Mutating a minibinder against a winged helix-turn-helix protein

The target was a winged helix-turn-helix domain-containing protein from Thioflexithrix psekupsensis, possibly just one domain of it. Its sequence was: MANQYPELLELQETGDRREMKRALAVRMSLLGYSRPAVAEVCGCSVQFIDKWKAAYAKSGISGLKLAYKGSEGYLSDQQREHVLQWLNAFDTIAVRSLKEYLEKEWDVVYCSETSYVQLLEQAGFCYEKSQKLNPQRLWHKM

The site was a mostly helical surface mixing hydrophobic and charged side chains. The 64-residue binder began as: MKPVSEMTDEEFVEEARKAVPPLFEALKHPELRESIEKLIPDQGSPETQELVLRLARKLREEDQ

Here is the predicted structure of the unmutated complex.
């Protein structure tokens, strides 16, 4: 076990925390752990596992690194639908909650605030820009 | 049931074996244990972090 997939083990030990999590999930899956077991151990979704296994199969260890541009770095259509369903459970939400959710559940981090705004608008939320009227900076569903 | 904070180490290990078998099994392997321990500071609640570290420490002692 310890000698299997040494490049994945190396990334587990030396990578950025997000790269480490990807590598651990992929390596455990290739070692034969079930998807529910890998998800529980890594603190991730089954879809996270499937995403990064596919990236590894396509591009090897390079596909797991944060700077990689050859795999989908954003939400698939199916992943987007899950996100919109999750958002639909809230009457109000702060952008930081969406950011934390996307990173934790999908390993997605956008560099632009516009990307988060587009998701919130797609889910039916609106934002009052007046600080007097919206001091908590919350988005609310119409 | 007894709160985790009131459990002896032996009670804690046995309850963890029953409650979270995949995590328990992974922490038995030193290479996986080390990787899981490195991830913990950046994820989960403080309670989850302490639980994982306590279990990892106890399982490491049992390897001896």
């Amino acid at each position: 076990m310890a000698n299997q997939y040494p490049e994945l083990l190396e990334l587990q030990e030396t990578g950025d925390r997000r790269e480490m999590k990807r590598a651990l999930a992929v390596r455990m899956s290739l070692l034969g752990y079930s998807r529910p077991a890998v998800a529980e151990v890594c603190g991730c979704s089954v879809q996270f596992i499937d995403k990064w296994k596919a990236a590894y199969a396509k591009s090897g260890i390079s596909g797991l690194k944060l700077a990689y541009k050859g795999s989908e770095g954003y939400l698939s259509d199916q992943q987007r639908e899950h996100v919109l369903q999750w958002l639909n459970a809230f009457d109000t939400i702060a952008v930081r909650s969406l950011k934390e959710y996307l990173e934790k559940e999908w390993d997605v981090v956008y560099c632009s605030e516009t990307s988060y705004v587009q998701l919130l608008e797609q889910a039916g939320f609106c934002y009052e820009k007046s600080q007097k009227l919206n001091p908590q900076r919350l988005w609310h569903k119409m | 049931m007894k709160p985790v904070s009131e459990m002896t180490d032996e009670e804690f290990v046995e309850e963890a074996r029953k409650a979270v078998p995949p995590l328990f099994e992974a922490l038995k392997h030193p290479e996986l244990r080390e990787s899981i321990e490195k991830l913990i500071p950046d994820q989960g609640s403080p309670e989850t972090q302490e639980l994982v570290l306590r279990l990892a420490r106890k399982l490491r002692e049992e390897d001896q």

The binder's second helix lay against target A37, E40 and V41, while its third ran past target Q12, M20, L24 and R27. All structures and binding effects here were predicted by computation, not measured in a laboratory. Each variant was made from, and compared with, the best design so far, called the reference.

1. L23A+Q43E changed two binder residues: L23, in the second helix, rested on target V41, and Q43, in a loop, hydrogen-bonded to target K21 and the backbone of C42. The computed verdict was strongly detrimental. The binder could no longer be placed with confidence. Lost hydrophobic bulk or the new negative charge might have been responsible, but the two were not separated.

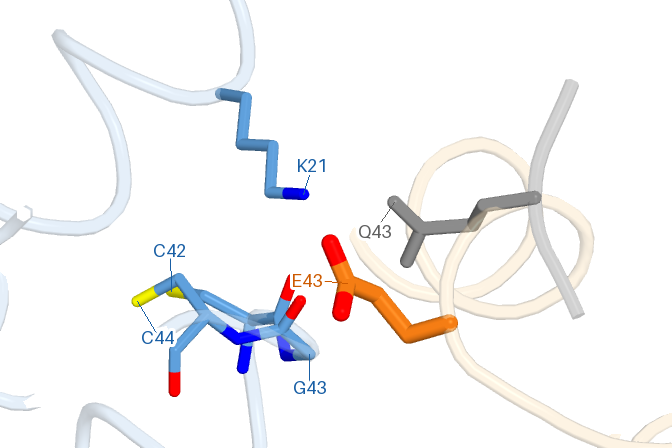
Q43E laid onto the earlier design's pose, with the old side chain gray, the new one orange, and target K21, C42, G43 and C44 blue. Only one of the repeated predictions is pictured each time, with dashes for its possible hydrogen bonds; the text counts only contacts that most of the models share.

2. E31D shortened a third-helix residue that touched target M1 and A2 and formed a salt bridge with R27. With E31D, predicted binding improved greatly, and this became the reference. D31 kept those contacts, added target L9 and hydrogen-bonded through its own backbone to Q12, while binder S35 gained a bond to the Q12 backbone. The shorter acid probably let the helix settle closer without giving up the charge pair.

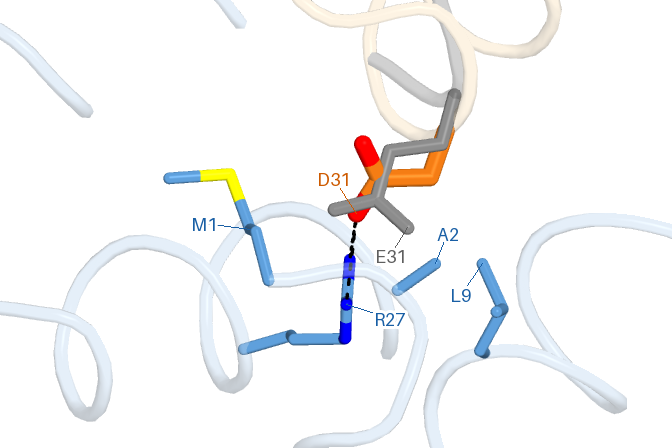
E31D with target M1, A2, L9 and R27.

3. V20A trimmed a binder loop residue that only grazed target E40. Should it be made, the prediction ran, recognition of the target would continue essentially unaltered. Alanine grazed E40 too, suggesting that valine's extra carbons contributed little. The reference kept V20.

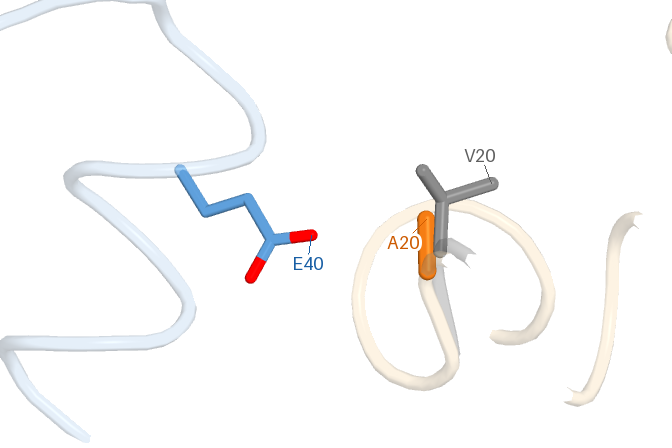
V20A with target E40.

4. P22K replaced a second-helix proline lying against target A37 and E40. The modelled verdict was beneficial, and the mutation was carried forward. K22 kept both contacts, and the backbones of binder K22 and L23 now hydrogen-bonded to E40. L23 also leaned on E40, though binder D31 lost target L9. Proline lacks a backbone NH, so removing it may have mattered more than adding a charge.

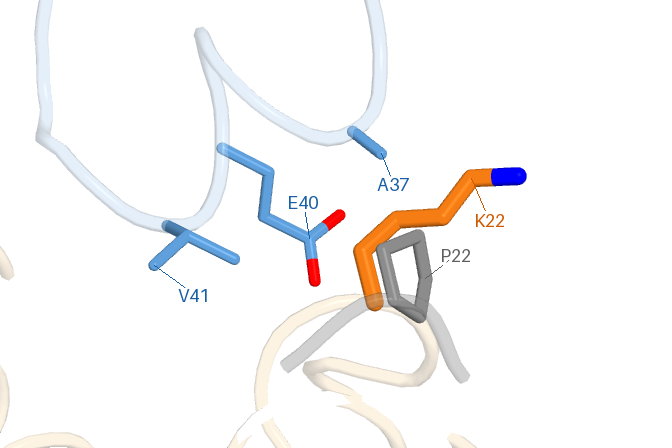
P22K with target A37, E40 and V41.

5. Q43G removed the binder side chain that, in the current reference, hydrogen-bonded to the backbone of target V41. With Q43G, expected binding weakened sharply. No reliable arrangement of the complex emerged. Glutamine likely anchored this loop, and glycine may also have made it too flexible.

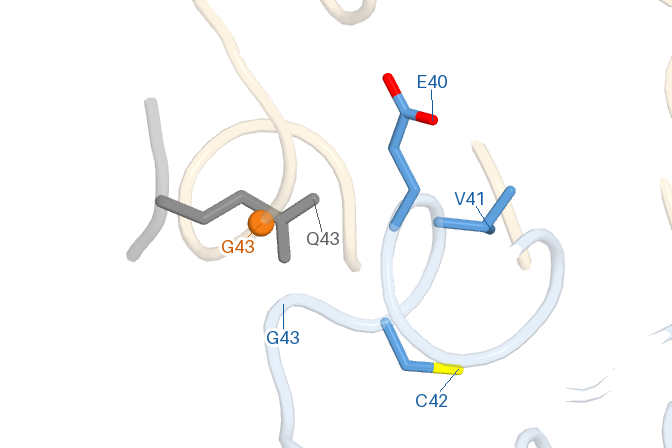
Q43G with target E40, V41, C42 and G43.

6. D31N neutralized the binder aspartate that touched target A2, bonded through its backbone to Q12 and paired with R27. Were it made, recognition was predicted to deteriorate severely. The binder's position on the target became uncertain. Because asparagine is nearly the size of aspartate, the result pointed to a need for negative charge opposite R27.

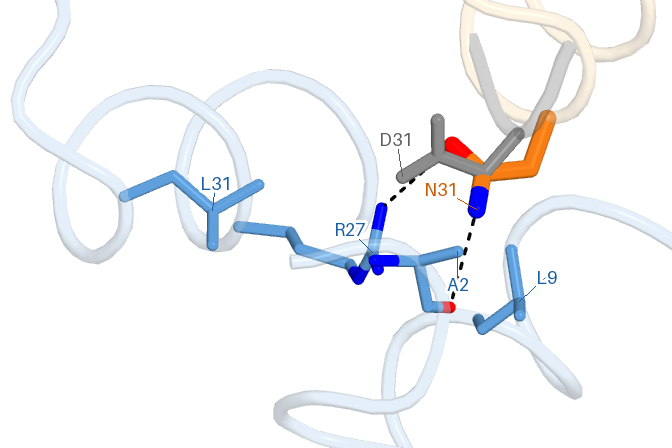
D31N with target A2, L9, R27 and L31.

7. L23Y+S35T altered both contacting helices. Binder L23 touched target E40 and V41, with a backbone bond to E40, while binder S35 hydrogen-bonded to target Q12 and touched L24. The pair was computed to be beneficial and became the reference. Y23 kept its packing and bonded to the E40 backbone; T35 kept L24 and the bond to the Q12 side chain, but not to its backbone. Binder K22 traded its backbone bond for a salt bridge with E40, binder D31 regained target L9, and binder Q43 met target G43. The larger side chains may have fitted more snugly, but neither could be credited alone.

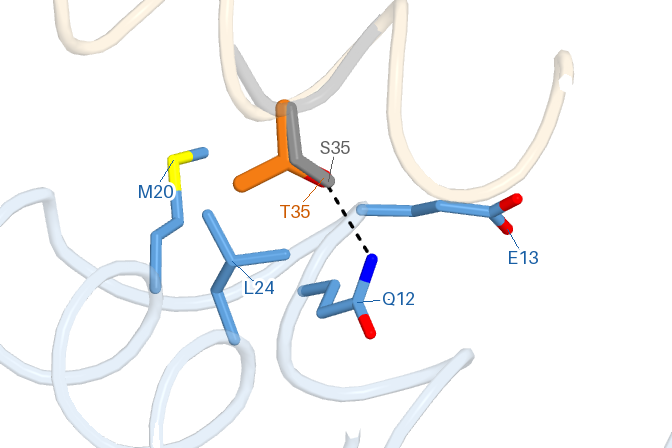
S35T with target Q12, E13, M20 and L24.

8. E47A removed a charge from the binder's fourth helix, where it had no lasting contact with the target. With E47A, modelled binding held steady, and the reference stood. Alanine made no lasting contact either, so the position apparently lay outside the interface.

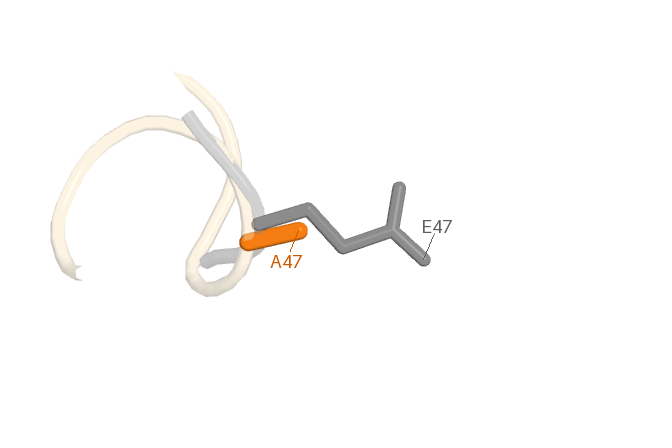
E47A, with no target residue close enough to draw.

9. A26K+H29L changed binder A26, which sat against target V41 from the second helix, and loop residue H29, by now hydrogen-bonded to target Y33. Should both be made, recognition was expected to deteriorate badly. No dependable binding position was found. Lysine may have crowded a hydrophobic spot, and leucine could not supply histidine's hydrogen bond; either could have caused the loss.

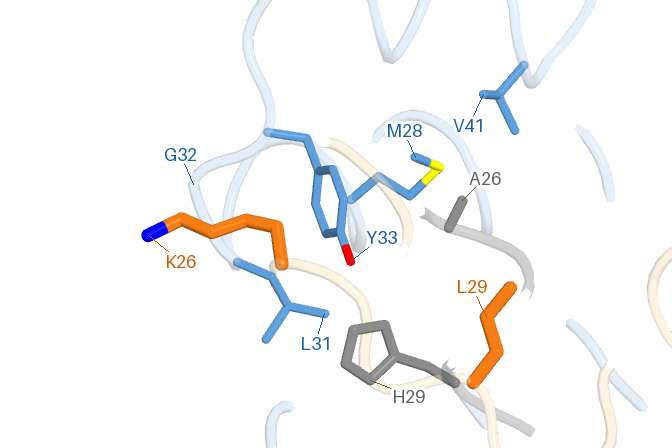
A26K+H29L laid onto the earlier design's pose, with target M28, L31, G32, Y33 and V41.

10. V20A came up again, now with the binder's valine making no stable target contact. The predicted verdict was inconsequential, and it was not kept. Alanine likewise found no partner. Elsewhere, binder T35 picked up target M20 and binder Q43 let go of target G43, evidently to little net effect.

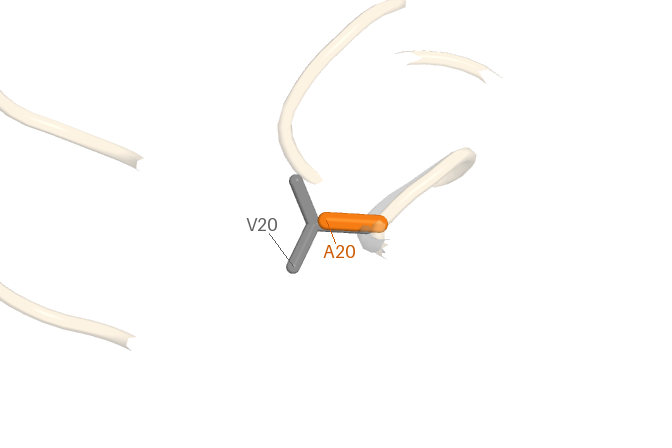
V20A, with no target residue near enough to show.

11. T35W+D42E enlarged binder T35, which bonded to target Q12 and touched L24, and loop residue D42, which formed a salt bridge with target R17. With both, computed binding weakened greatly. Yet W35 kept those partners and added target L8, L9 and A23, and E42 kept the bridge. Binder D31 lost its backbone bond to Q12, and Q43 lost target G43. Tryptophan may have wedged the helix out of place despite touching more of the target, although D42E could not be excluded.

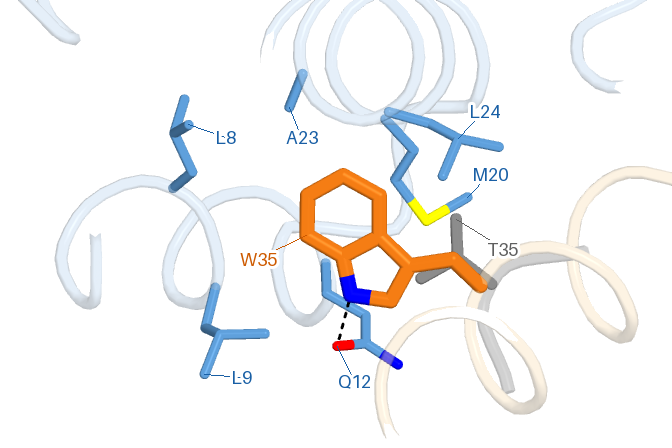
T35W with target L8, L9, Q12, M20, A23 and L24.

12. E25W put a large aromatic on the binder's second helix, where glutamate only brushed target Y33. If it were made, predicted recognition would continue much as before. Tryptophan also merely brushed Y33, apparently finding nothing to nestle into, and was not adopted.

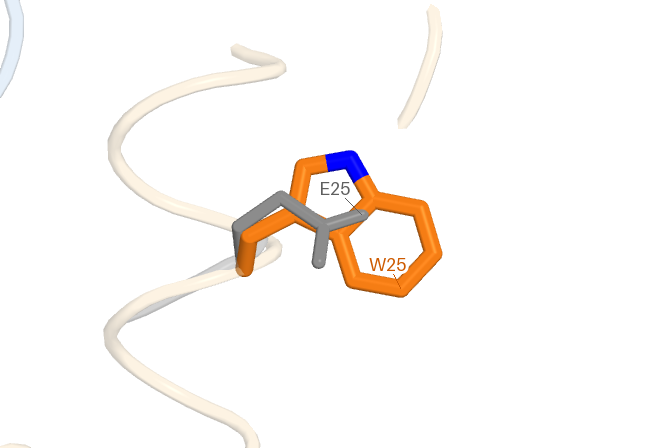
E25W, with no target residue within drawing range.

13. E25D shortened the same glutamate at the fringe of target Y33. The change was computed to be inconsequential, and E25 stayed. Aspartate's contact was just as faint, suggesting a position indifferent to side-chain size.

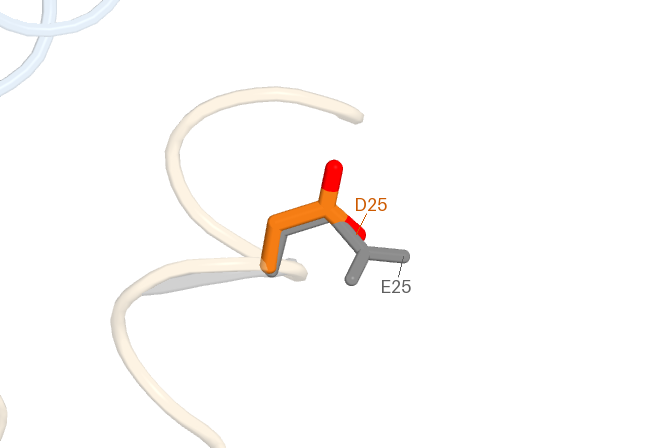
E25D, with no target residue close enough to appear.

14. K22Q replaced the binder lysine that lay on target P36, A37 and E40 and formed a salt bridge with E40. With K22Q, predicted binding held about level, so lysine remained. Glutamine still touched A37 and E40 but lost P36 and the bridge, implying that this charge pair was dispensable.

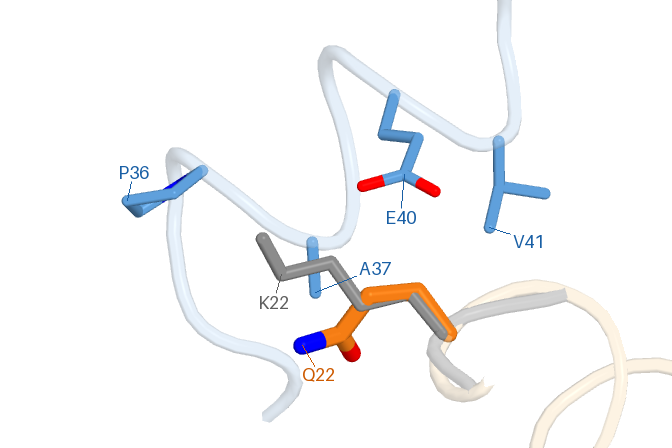
K22Q with target P36, A37, E40 and V41.

15. I36V took one carbon from a third-helix residue resting on target V41. Should it be made, recognition was expected to carry on largely unchanged. Valine only skimmed target L24 and V41, and the contacts did not explain why looser packing cost so little. The reference retained I36.

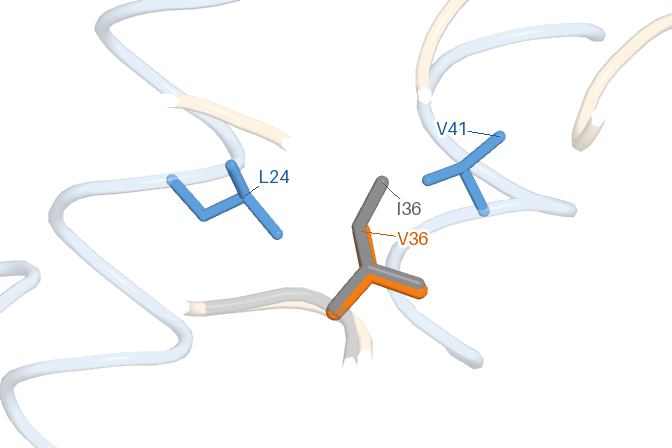
I36V with target L24 and V41.

16. K22Y exchanged the binder lysine, with its packing on target P36, A37 and E40 and its salt bridge, for an aromatic. The modelled verdict was inconsequential, leaving the reference in place. Tyrosine covered the same residues without the bridge, supporting the idea that the earlier gain came from removing proline.

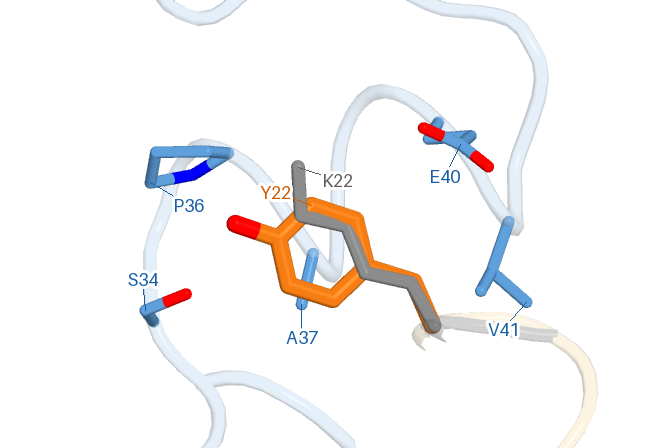
K22Y with target S34, P36, A37, E40 and V41.

The best design carried P22K+L23Y+E31D+S35T. It had a confidently modelled interface and was predicted to bind far better than the start. Its sequence was: MKPVSEMTDEEFVEEARKAVPKYFEALKHPDLRETIEKLIPDQGSPETQELVLRLARKLREEDQ

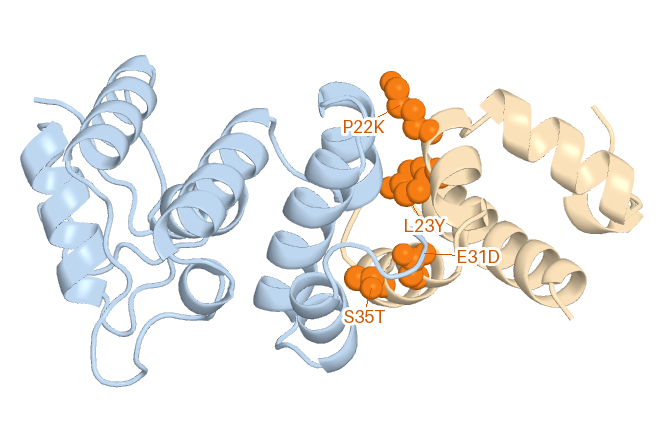
The whole final complex, with the target pale blue, the binder pale orange and the side chains that differ from the start as orange spheres.

So what did this target want from a binder? The predictions most clearly favored a short, negatively charged side chain at binder position 31, facing target R27, and glutamine at 43, hydrogen-bonding to the target backbone. At 22, beside target E40, they preferred lysine to proline, with glutamine or tyrosine serving about as well. Tyrosine at 23, over target E40 and V41, and threonine at 35, against target Q12 and L24, were favored as a pair. Binder positions 20, 25, 36 and 47 tolerated the substitutions tried.

The predictions argued against neutralizing binder position 31 or putting glycine at 43. They also disfavored L23A+Q43E, A26K+H29L and T35W+D42E. Although those were tested only as pairs, the cautious reading was to keep bulk at 23, small side chains at 26 and 35, a hydrogen-bonding residue at 29 and aspartate at 42.